# A nanobody against a Fodinibius DUF5666 protein

## The starting design and how it sits

The starting design is a nanobody of 126 residues, directed at a DUF5666 domain-containing protein from Fodinibius. Every structure and outcome here reflects how a predictive model sees the interface, and none comes from the bench.

Target sequence: MGRITKLLFVLLIAVTITQCNNINSTPDTDLHFEGEVTYMELEGGFWAVQTDEETYEPTNLPSEFQKDGLEVTVSANIEENMGSIRMVGPIIRIVDIAKR

Starting design: QVQLQESGGGLVQAGGSLRLSCAASGNIPRPPPMGWYRQAPGKERELVASIYRLGVTSYADSVKGRFTISRDNAKNTVYLQMNSLKPEDTAVYYCAALLFSPSGGKPSSKGLKIYWGQGTQVTVSS

Co-folded model of the target and the binder:
């Protein structure tokens, strides 16, 4: 096995490692966003996560995040089979949430 | 001031179609969340379709697959295409928009409210 063959093998491994770096932790949910937890007094009152673009209603906002004004990072899926809907924005199911 | 004006209601046979329109006028710098409610005699007003700022739509189970909400942002107009109409779809249909209230001065995260149109009657005969 010549020196040229070893260099080509190392280069091939480096290319494959670089291509694998395109995989991240977020492609498995519909939404990834930063927002502010807000108590909305519309439609009987509910907790929402508000962004510059949309307001989302999570079905599963953990109690420790139920604080008006809390800034969060969210990964979530849109819920389409709920039986009821909201005027304010899409209903979502949180997959990941963290305080910022 | 924002005003909502519905049109397109009427009488139709079961299995037929109608298209409702809701024109929003006033100062609307970005498309707001908009939707259609309906109220049958003796029943509570219910939300049947919504369209949100980024174009996501939601439908009540009772109309899913038969009704389609859409928006023309250039005209600030929202439409409800109602297909395969049934007698139980008979109601007054109201357009709604979610906007900051102009009263009280400064906006806040709690300053949002639902603005309503006058309503348009839809009657589906059997």
């Amino acid at each position: 096995m010549g020196r040229i063959t070893k260099l080509l093998f190392v280069l091939l491994i480096a290319v494959t490692i670089t291509q694998c770096n395109n995989i991240n932790s977020t492609p498995d949910t519909d939404l990834h966003f930063e927002g502010e937890v807000t108590y909305m007094e519309l439609e009987g009152g509910f907790w929402a996560v508000q962004t510059d673009e949309e307001t989302y209603e999570p079905t599963n906002l953990p109690s420790e995040f139920q604080k008006d004004g809390l800034e969060v990072t969210v990964s979530a899926n849109i819920e389409e089979n709920m039986g009821s809907i909201r005027m304010v924005g899409p209903i979502i199911r949180i997959v990941d949430i963290a305080k910022r | 001031q924002v005003q909502l004006q519905e049109s397109g209601g009427g009488l139709v046979q079961a299995g037929g179609s109608l298209r409702l329109s809701c024109a929003a006028s006033g100062n609307i710098p970005r498309p707001p969340p908009m939707g259609w409610y309906r109220q049958a005699p003796g029943k509570e007003r219910e939300l049947v379709a919504s369209i949100y700022r980024l174009g996501v739509t939601s439908y009540a189970d009772s109309v899913k697959g038969r009704f389609t909400i859409s928006r023309d942002n250039a005209k600030n107009t929202v439409y409800l295409q109602m297909n395969s109409l049934k007698p139980e779809d008979t109601a007054v249909y109201y357009c709604a928009a979610l906007l900051f209230s102009p009263s009280g001065g400064k906006p806040s995260s709690k300053g949002l409210k639902i603005y309503w149109g006058q309503g348009t009657q839809v009657t589906v005969s059997s």

Residues are numbered sequentially along each chain, not by an antibody scheme.

The binder lies against the target's loop from Ile85 to Pro90. Its Tyr52, in CDR2, packs along target Val88, Gly89 and Pro90 and hydrogen-bonds to the loop's backbone, while binder Leu47, Ala96 and Ile114 gather around target Met87. Binder Arg53 and Leu54 rest on the acidic target pair Glu53 and Glu54. In CDR3, Leu112 meets target Met40 and Lys110 forms a salt bridge with target Asp68.

Each candidate is made from, and compared with, the best design so far, called the reference.

## CDR2 and the target's 85–90 loop

The first candidate, p.Tyr52His/p.Leu54Pro/p.Tyr59Gln/p.Leu98Gln, is predicted to be severely damaging. The model cannot place it reliably. Shrinking the binder's Tyr52 ring and making Leu98 polar may both weaken the packing around target Val88.

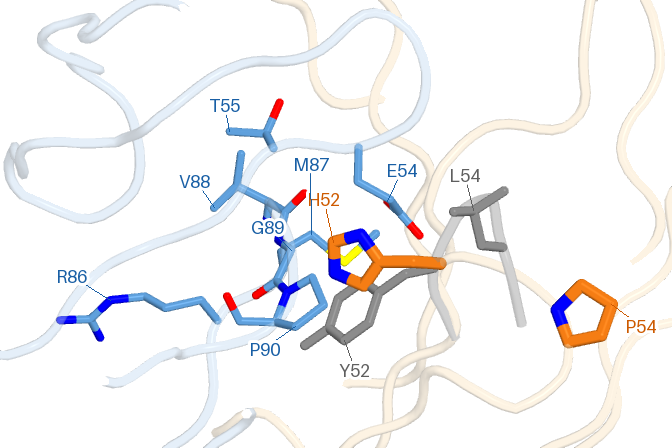
p.Tyr52His and p.Leu54Pro laid onto the earlier pose near target Glu54 and Arg86 to Pro90, with old side chains gray, new ones orange and target residues blue. Dashes in these pictures mark polar contacts in a single prediction; the text goes by what most predictions agree on, which may be fewer bonds.

With p.Gly35Met/p.Ser50Tyr/p.Tyr52Ser/p.Tyr59Trp, predicted affinity decreases sharply, and again no trustworthy pose emerges. Binder Ser50 and Tyr52 both bond to the backbone of target Arg86 in the reference; enlarging one and truncating the other probably spoils that fit.

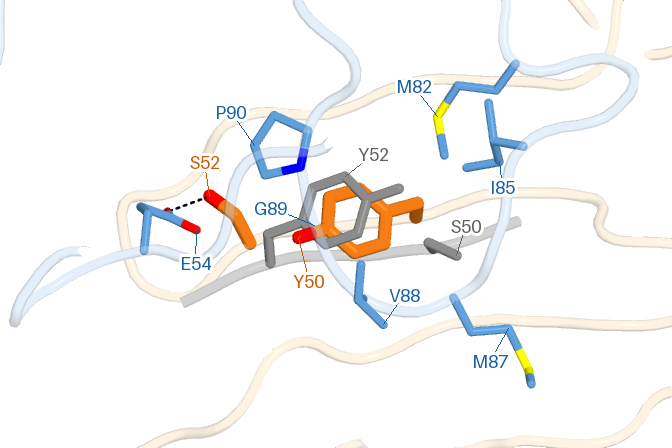
p.Tyr52Ser and p.Ser50Tyr beside target Ile85 and Met87 to Pro90.

The candidate p.Tyr52Arg/p.Leu54Val/p.Val56Arg/p.Ser58Arg is far less likely to bind, by the model, and its position is uncertain. The new arginines replace side chains that lay on target Ile78, Ile85 and Pro90, so clustered charge may suit this nonpolar patch poorly.

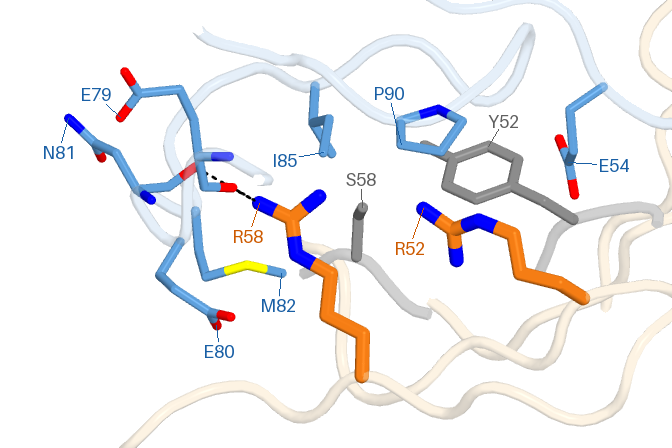
p.Tyr52Arg and p.Ser58Arg near target Glu54, Ile85 and Pro90.

## CDR3 and the target's acidic side chains

On its own, p.Lys106Arg is predicted to be harmless, with no clear gain. Neither side chain at this CDR3 position keeps a stable contact with the target. The starting design remains the reference.

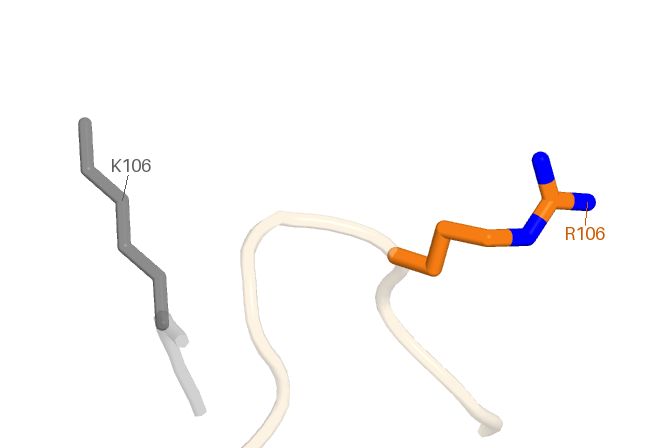
p.Lys106Arg, with the old binder laid onto the new pose and no target residue close enough to draw.

Next, p.Leu54Ser/p.Val56Arg/p.Ile114Tyr is predicted to bind more tightly and becomes the reference. Binder Ser54 hydrogen-bonds to target Glu54 through its hydroxyl and pairs backbone to backbone with target Glu53, plausibly a better match for acidic residues than leucine. Arg56 keeps valine's contact with target Ile78. Tyr114 extends beyond target Met87 to Leu42, Glu43 and Arg86.

The pose also shifts: binder Tyr37 gains a bond to the backbone of target Ile85, while Tyr52 gives up its hydrogen bonds to the loop and adds packing on target Met87. No one substitution can take the credit.

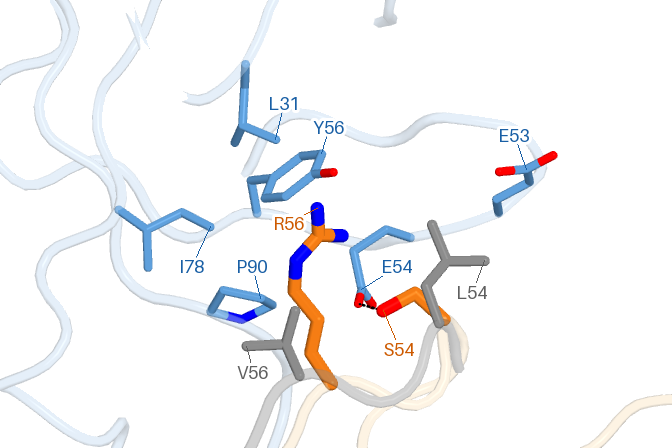
p.Leu54Ser and p.Val56Arg with target Glu53, Glu54, Ile78 and Pro90.

The single substitution p.Ser54Phe is predicted to be very harmful. The ring lies against target Glu53 and Glu54 but makes none of serine's hydrogen bonds, and a restored bond from binder Tyr52 to target Gly89 does not compensate. This site appears to favor small and polar over large and hydrophobic.

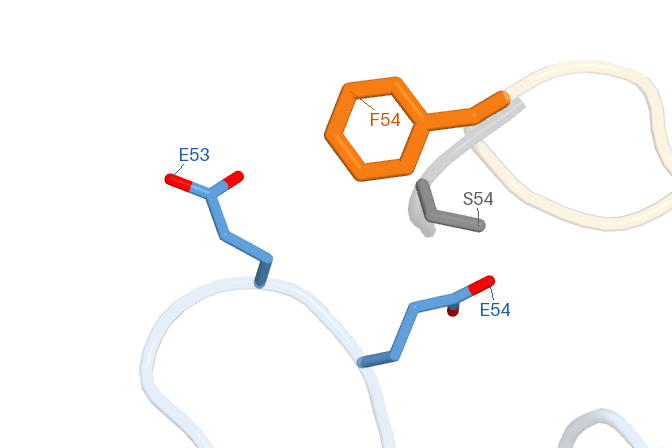
p.Ser54Phe against target Glu53 and Glu54.

Predicted affinity increases with p.Leu112Ile, which is carried forward. Isoleucine keeps leucine's contact with target Leu42 but drops the one with Met40, so local packing does not explain the gain. Elsewhere, binder Arg53 acquires hydrogen bonds to the backbone of target Thr51 and Glu54, which may reflect slightly different seating.

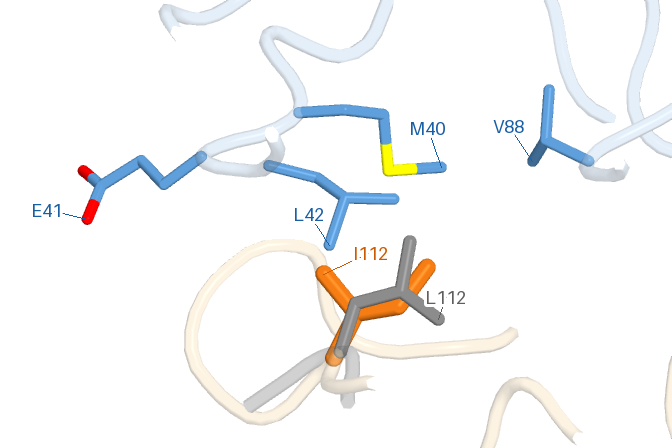
p.Leu112Ile beside target Met40, Leu42 and Val88.

## Around target Met87 and Val88

The combination p.Tyr52Gln/p.Ser58Asn/p.Leu98Val is predicted to bind much more weakly, with no dependable pose. In the reference, binder Tyr52 and Leu98 both cover target Met87 and Val88. A flexible amide and a shorter branch would probably cover less of that surface.

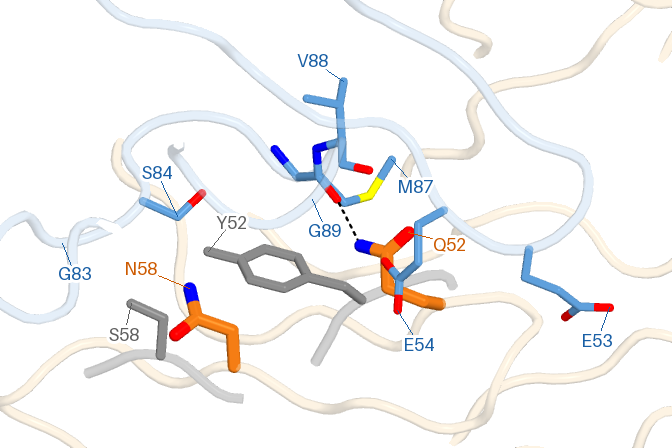
p.Tyr52Gln and p.Ser58Asn near target Gly83, Ser84, Met87 and Val88.

For p.Arg30Asn/p.Ser50Asp/p.Tyr52Ser/p.Leu98Gln, the predicted damage is severe and the complex is left unresolved. Binder Arg30 and Ser50 only graze the target in the reference. Polar replacements for Tyr52 and Leu98 are the likelier cause, though an aspartate next to target Met87 could add to it.

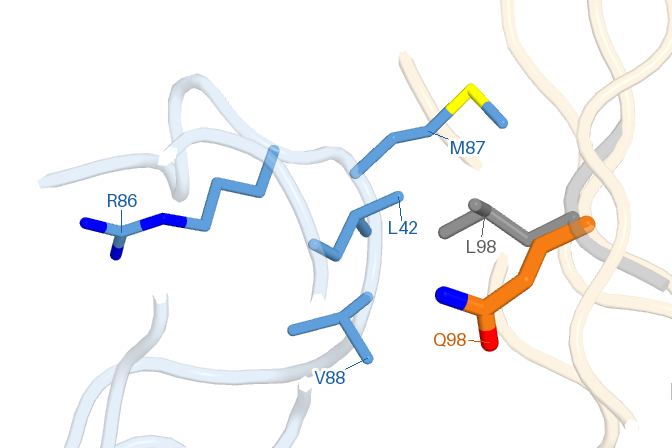
p.Leu98Gln laid onto the earlier pose, near target Leu42, Met87 and Val88.

## The CDR2 and CDR3 loops across the site

Tried on the current reference, p.Lys106Arg is predicted to be tolerated, leaving things about level. Binder Lys106 now forms a salt bridge with target Glu36, and arginine simply reproduces it. The lysine stays.

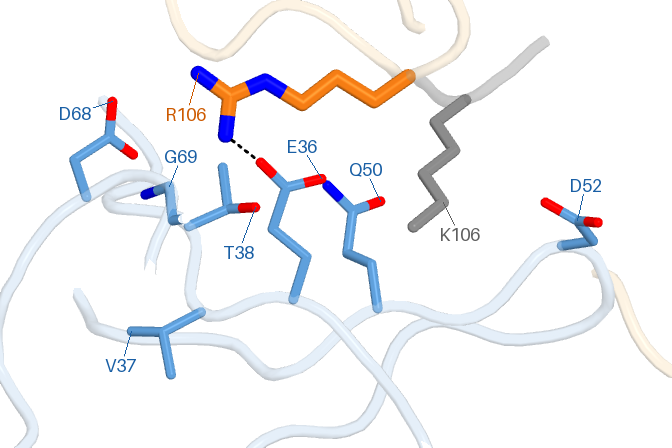
p.Lys106Arg near target Glu36, Gln50 and Asp52.

The candidate p.Ser101Gly/p.Ser103Gly/p.Lys106Arg/p.Tyr114Lys is predicted to be advantageous and takes over as the reference. Binder Arg106 leaves target Glu36 for salt bridges with Asp52 and Glu71, packing against target Gly35 and Thr51. Lys114 trades tyrosine's packing and backbone bond for a salt bridge with target Glu43. Binder Phe100 also settles onto target Met40 and Thr55, and Arg53 bonds to target Gln50.

Neither glycine holds a contact. Since arginine alone changed little, their flexibility may let CDR3 carry it to the new site, but the effects are not separated.

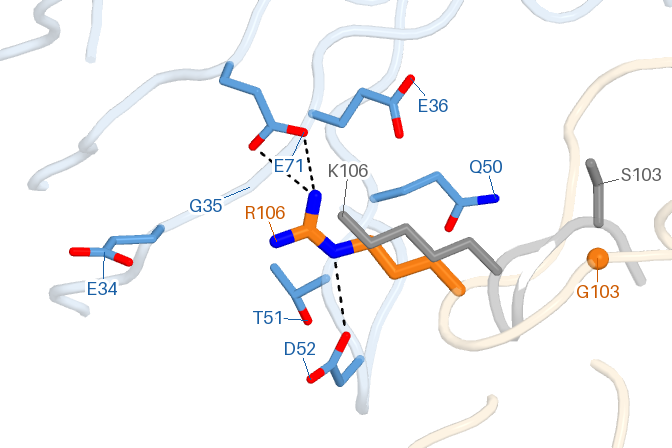
p.Lys106Arg and p.Ser103Gly with target Gly35, Glu36, Thr51, Asp52 and Glu71.

With p.Ser54Leu/p.Arg56Tyr/p.Gly105Pro, the binder is less likely to bind, by the model. Tyr56 covers target Ile78 and Pro90 as arginine does, and Pro105 just brushes target Asp52. The clearer loss is polar: Leu54 lacks the hydroxyl bond to target Glu54 and the backbone pairing with Glu53, and binder Arg53 lets go of target Gln50 and Thr51.

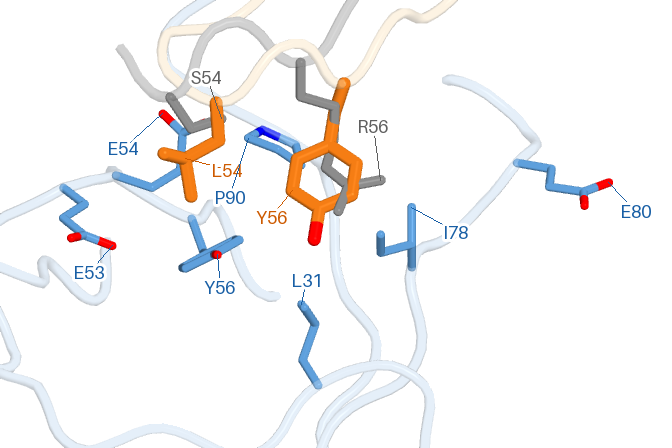
p.Arg56Tyr and p.Ser54Leu with target Glu53, Glu54, Ile78 and Pro90.

A large decrease in predicted affinity follows p.Gly35Thr/p.Arg106Gly/p.Lys113Arg. Binder Thr35 adds packing on target Met87, though Tyr52 loses its own contact there, and position 113 stays unengaged. Glycine at 106 forfeits the salt bridges to target Asp52 and Glu71, probably the main cost.

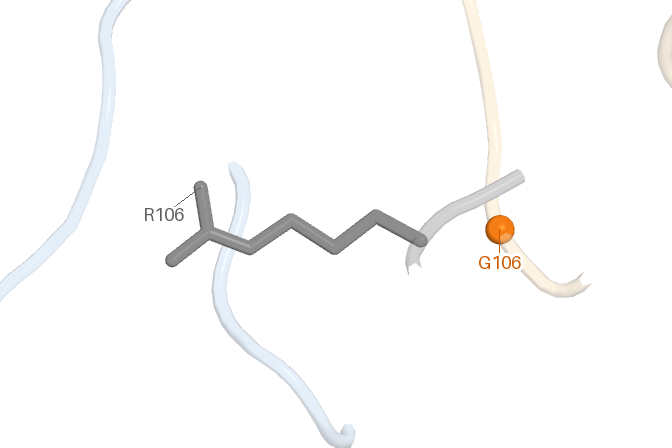
p.Arg106Gly, with the old binder laid onto the new pose and no target residue near enough to show.

The model finds p.Pro33Met/p.Ala96Thr/p.Arg106Glu/p.Ile112Leu highly damaging and offers no firm pose. A glutamate where binder Arg106 sits would be expected to repel target Asp52 and Glu71. Larger side chains at binder 33 and 96 may also crowd target Val88 and Met87.

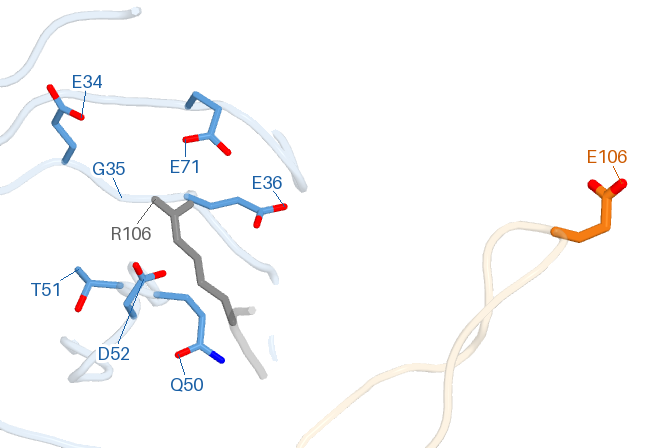
p.Arg106Glu laid onto the earlier pose, near target Glu36, Asp52 and Glu71.

The candidate p.Tyr52Asn/p.Ser54Leu/p.Ile112Val is predicted to bind far more weakly. Binder Asn52 bonds to target Glu54 but abandons all of tyrosine's packing from target Met87 to Pro90. Leu54 loses serine's hydrogen bonds, while Val112 still reaches target Leu42. New salt bridges, including binder Arg56 with target Glu54, do not make up the difference.

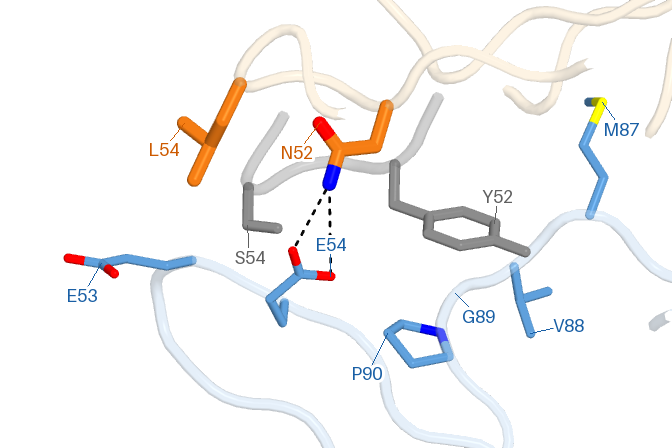
p.Tyr52Asn and p.Ser54Leu with target Glu53, Glu54 and Met87 to Pro90.

Predicted affinity also decreases steeply with p.Ser54Leu/p.Arg56Phe/p.Lys114Ile. Binder Phe56 preserves the packing on target Ile78 and Pro90, but Leu54 again thins the hydrogen bonding. Isoleucine, the starting residue at 114, now makes no lasting contact, and the salt bridge to target Glu43 is gone.

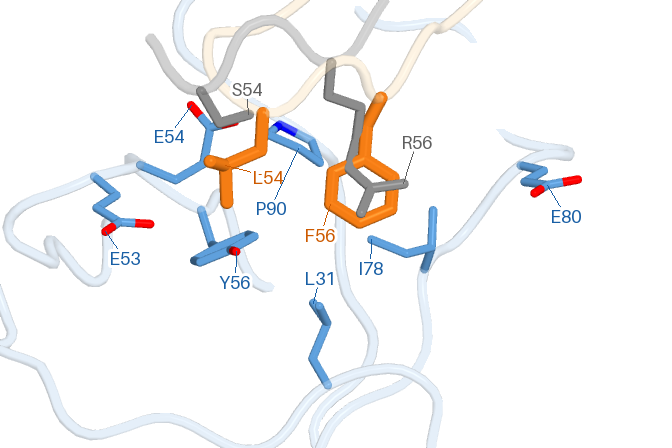
p.Arg56Phe and p.Ser54Leu near target Glu53, Glu54, Ile78 and Pro90.

Introducing p.Pro33Ala/p.Gly35Trp/p.Tyr52Trp is predicted to be very harmful, and the model cannot settle on a placement. Binder position 52 stays aromatic, but tryptophans there and at 35 may overfill the space around target Met87. Alanine also offers target Val88 less surface than binder Pro33 does.

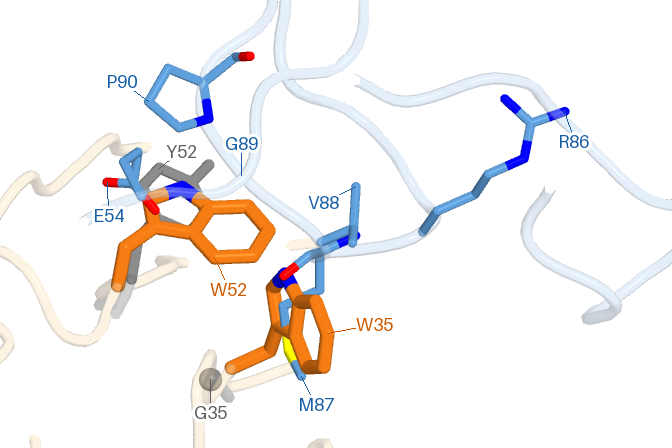
p.Tyr52Trp and p.Gly35Trp laid onto the earlier pose, near target Arg86 to Pro90.

## The target's 50–55 segment

Alone, p.Arg53Leu is predicted to be harmful. Binder Arg53 hydrogen-bonds to target Gln50 and Thr55 and to the backbone of Thr51, Asp52 and Glu54. Leucine's side chain can donate no such bonds and merely rests on target Glu54. Binder Phe100 also loses target Thr55, suggesting that the arginine helps seat its neighbors.

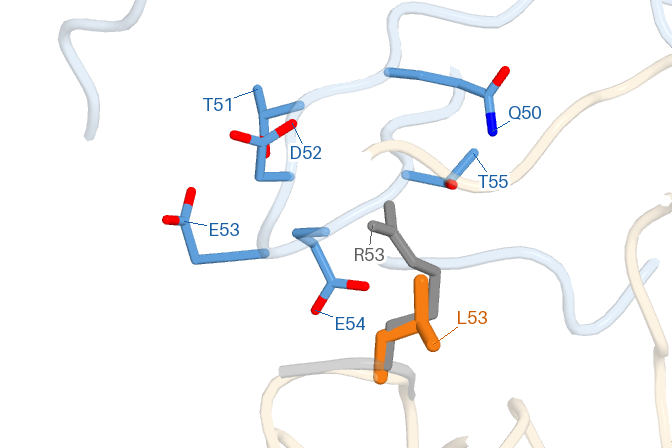
p.Arg53Leu against target Gln50 to Thr55.

The candidate p.Ser54Thr/p.Arg56Ile/p.Phe100Tyr is predicted to bind more weakly. Binder Thr54 still bonds to target Glu54 but loses the backbone pairing with Glu53, and Ile56 retains target Ile78 and Pro90. Tyr100 gains a hydrogen bond to target Thr55 while losing packing on it and on Val88. Binder Arg53 again releases target Gln50 and Thr51, so even conservative changes here may disturb the fit.

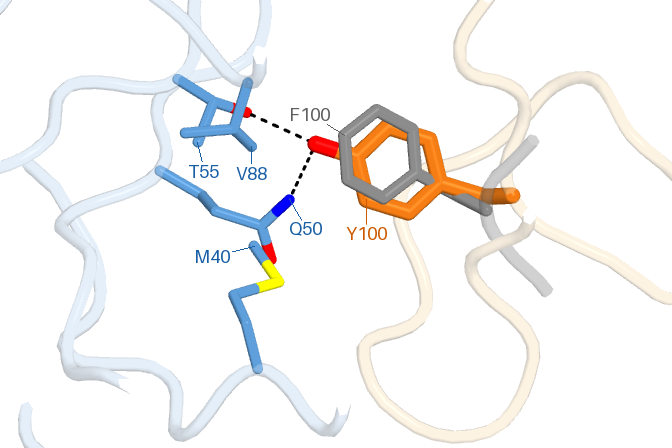
p.Phe100Tyr with target Met40, Gln50, Thr55 and Val88.

## The whole interface

The best design overall is the reference established by p.Ser101Gly/p.Ser103Gly/p.Lys106Arg/p.Tyr114Lys. It is far more likely to bind than the start, by the model, and its interface is predicted with confidence. Relative to the start, it carries p.Leu54Ser/p.Val56Arg/p.Ser101Gly/p.Ser103Gly/p.Lys106Arg/p.Leu112Ile/p.Ile114Lys.

Final design: QVQLQESGGGLVQAGGSLRLSCAASGNIPRPPPMGWYRQAPGKERELVASIYRSGRTSYADSVKGRFTISRDNAKNTVYLQMNSLKPEDTAVYYCAALLFGPGGGRPSSKGIKKYWGQGTQVTVSS

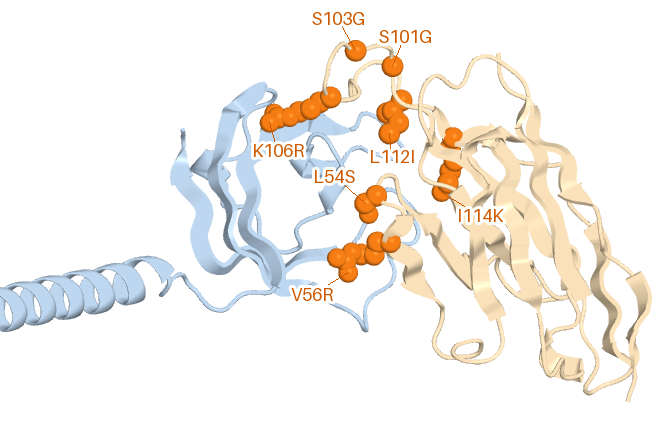
The final complex, with the target pale blue, the binder pale orange and side chains that differ from the start as orange spheres.

The predictions favor close nonpolar cover for target Met87, Val88 and Leu42, supplied by binder Pro33, Leu47, Tyr52, Ala96, Leu98, Phe100 and Ile112. Every candidate replacing Tyr52 fares far worse, although it is never changed alone. At 112, isoleucine is preferred to leucine. Binder position 56 reaches target Ile78 with many side chains, so the case for arginine there is less clear.

Along target Gln50 to Thr55, the predictions favor hydrogen bonding, with arginine at binder 53 and a small serine at 54; single substitutions support both. Around the edge they favor positive charge: binder Arg106 at target Asp52 and Glu71, Lys110 at target Asp68 and Lys114 at target Glu43. Arg106 reaches that site only in designs with the glycines at 101 and 103.

The changes to avoid, by these predictions, are hydrophobic side chains at binder 53 or 54 and, on evidence from combined substitutions, loss of the positive charge at 106, added bulk at 35, and smaller or polar replacements for Tyr52 and Leu98.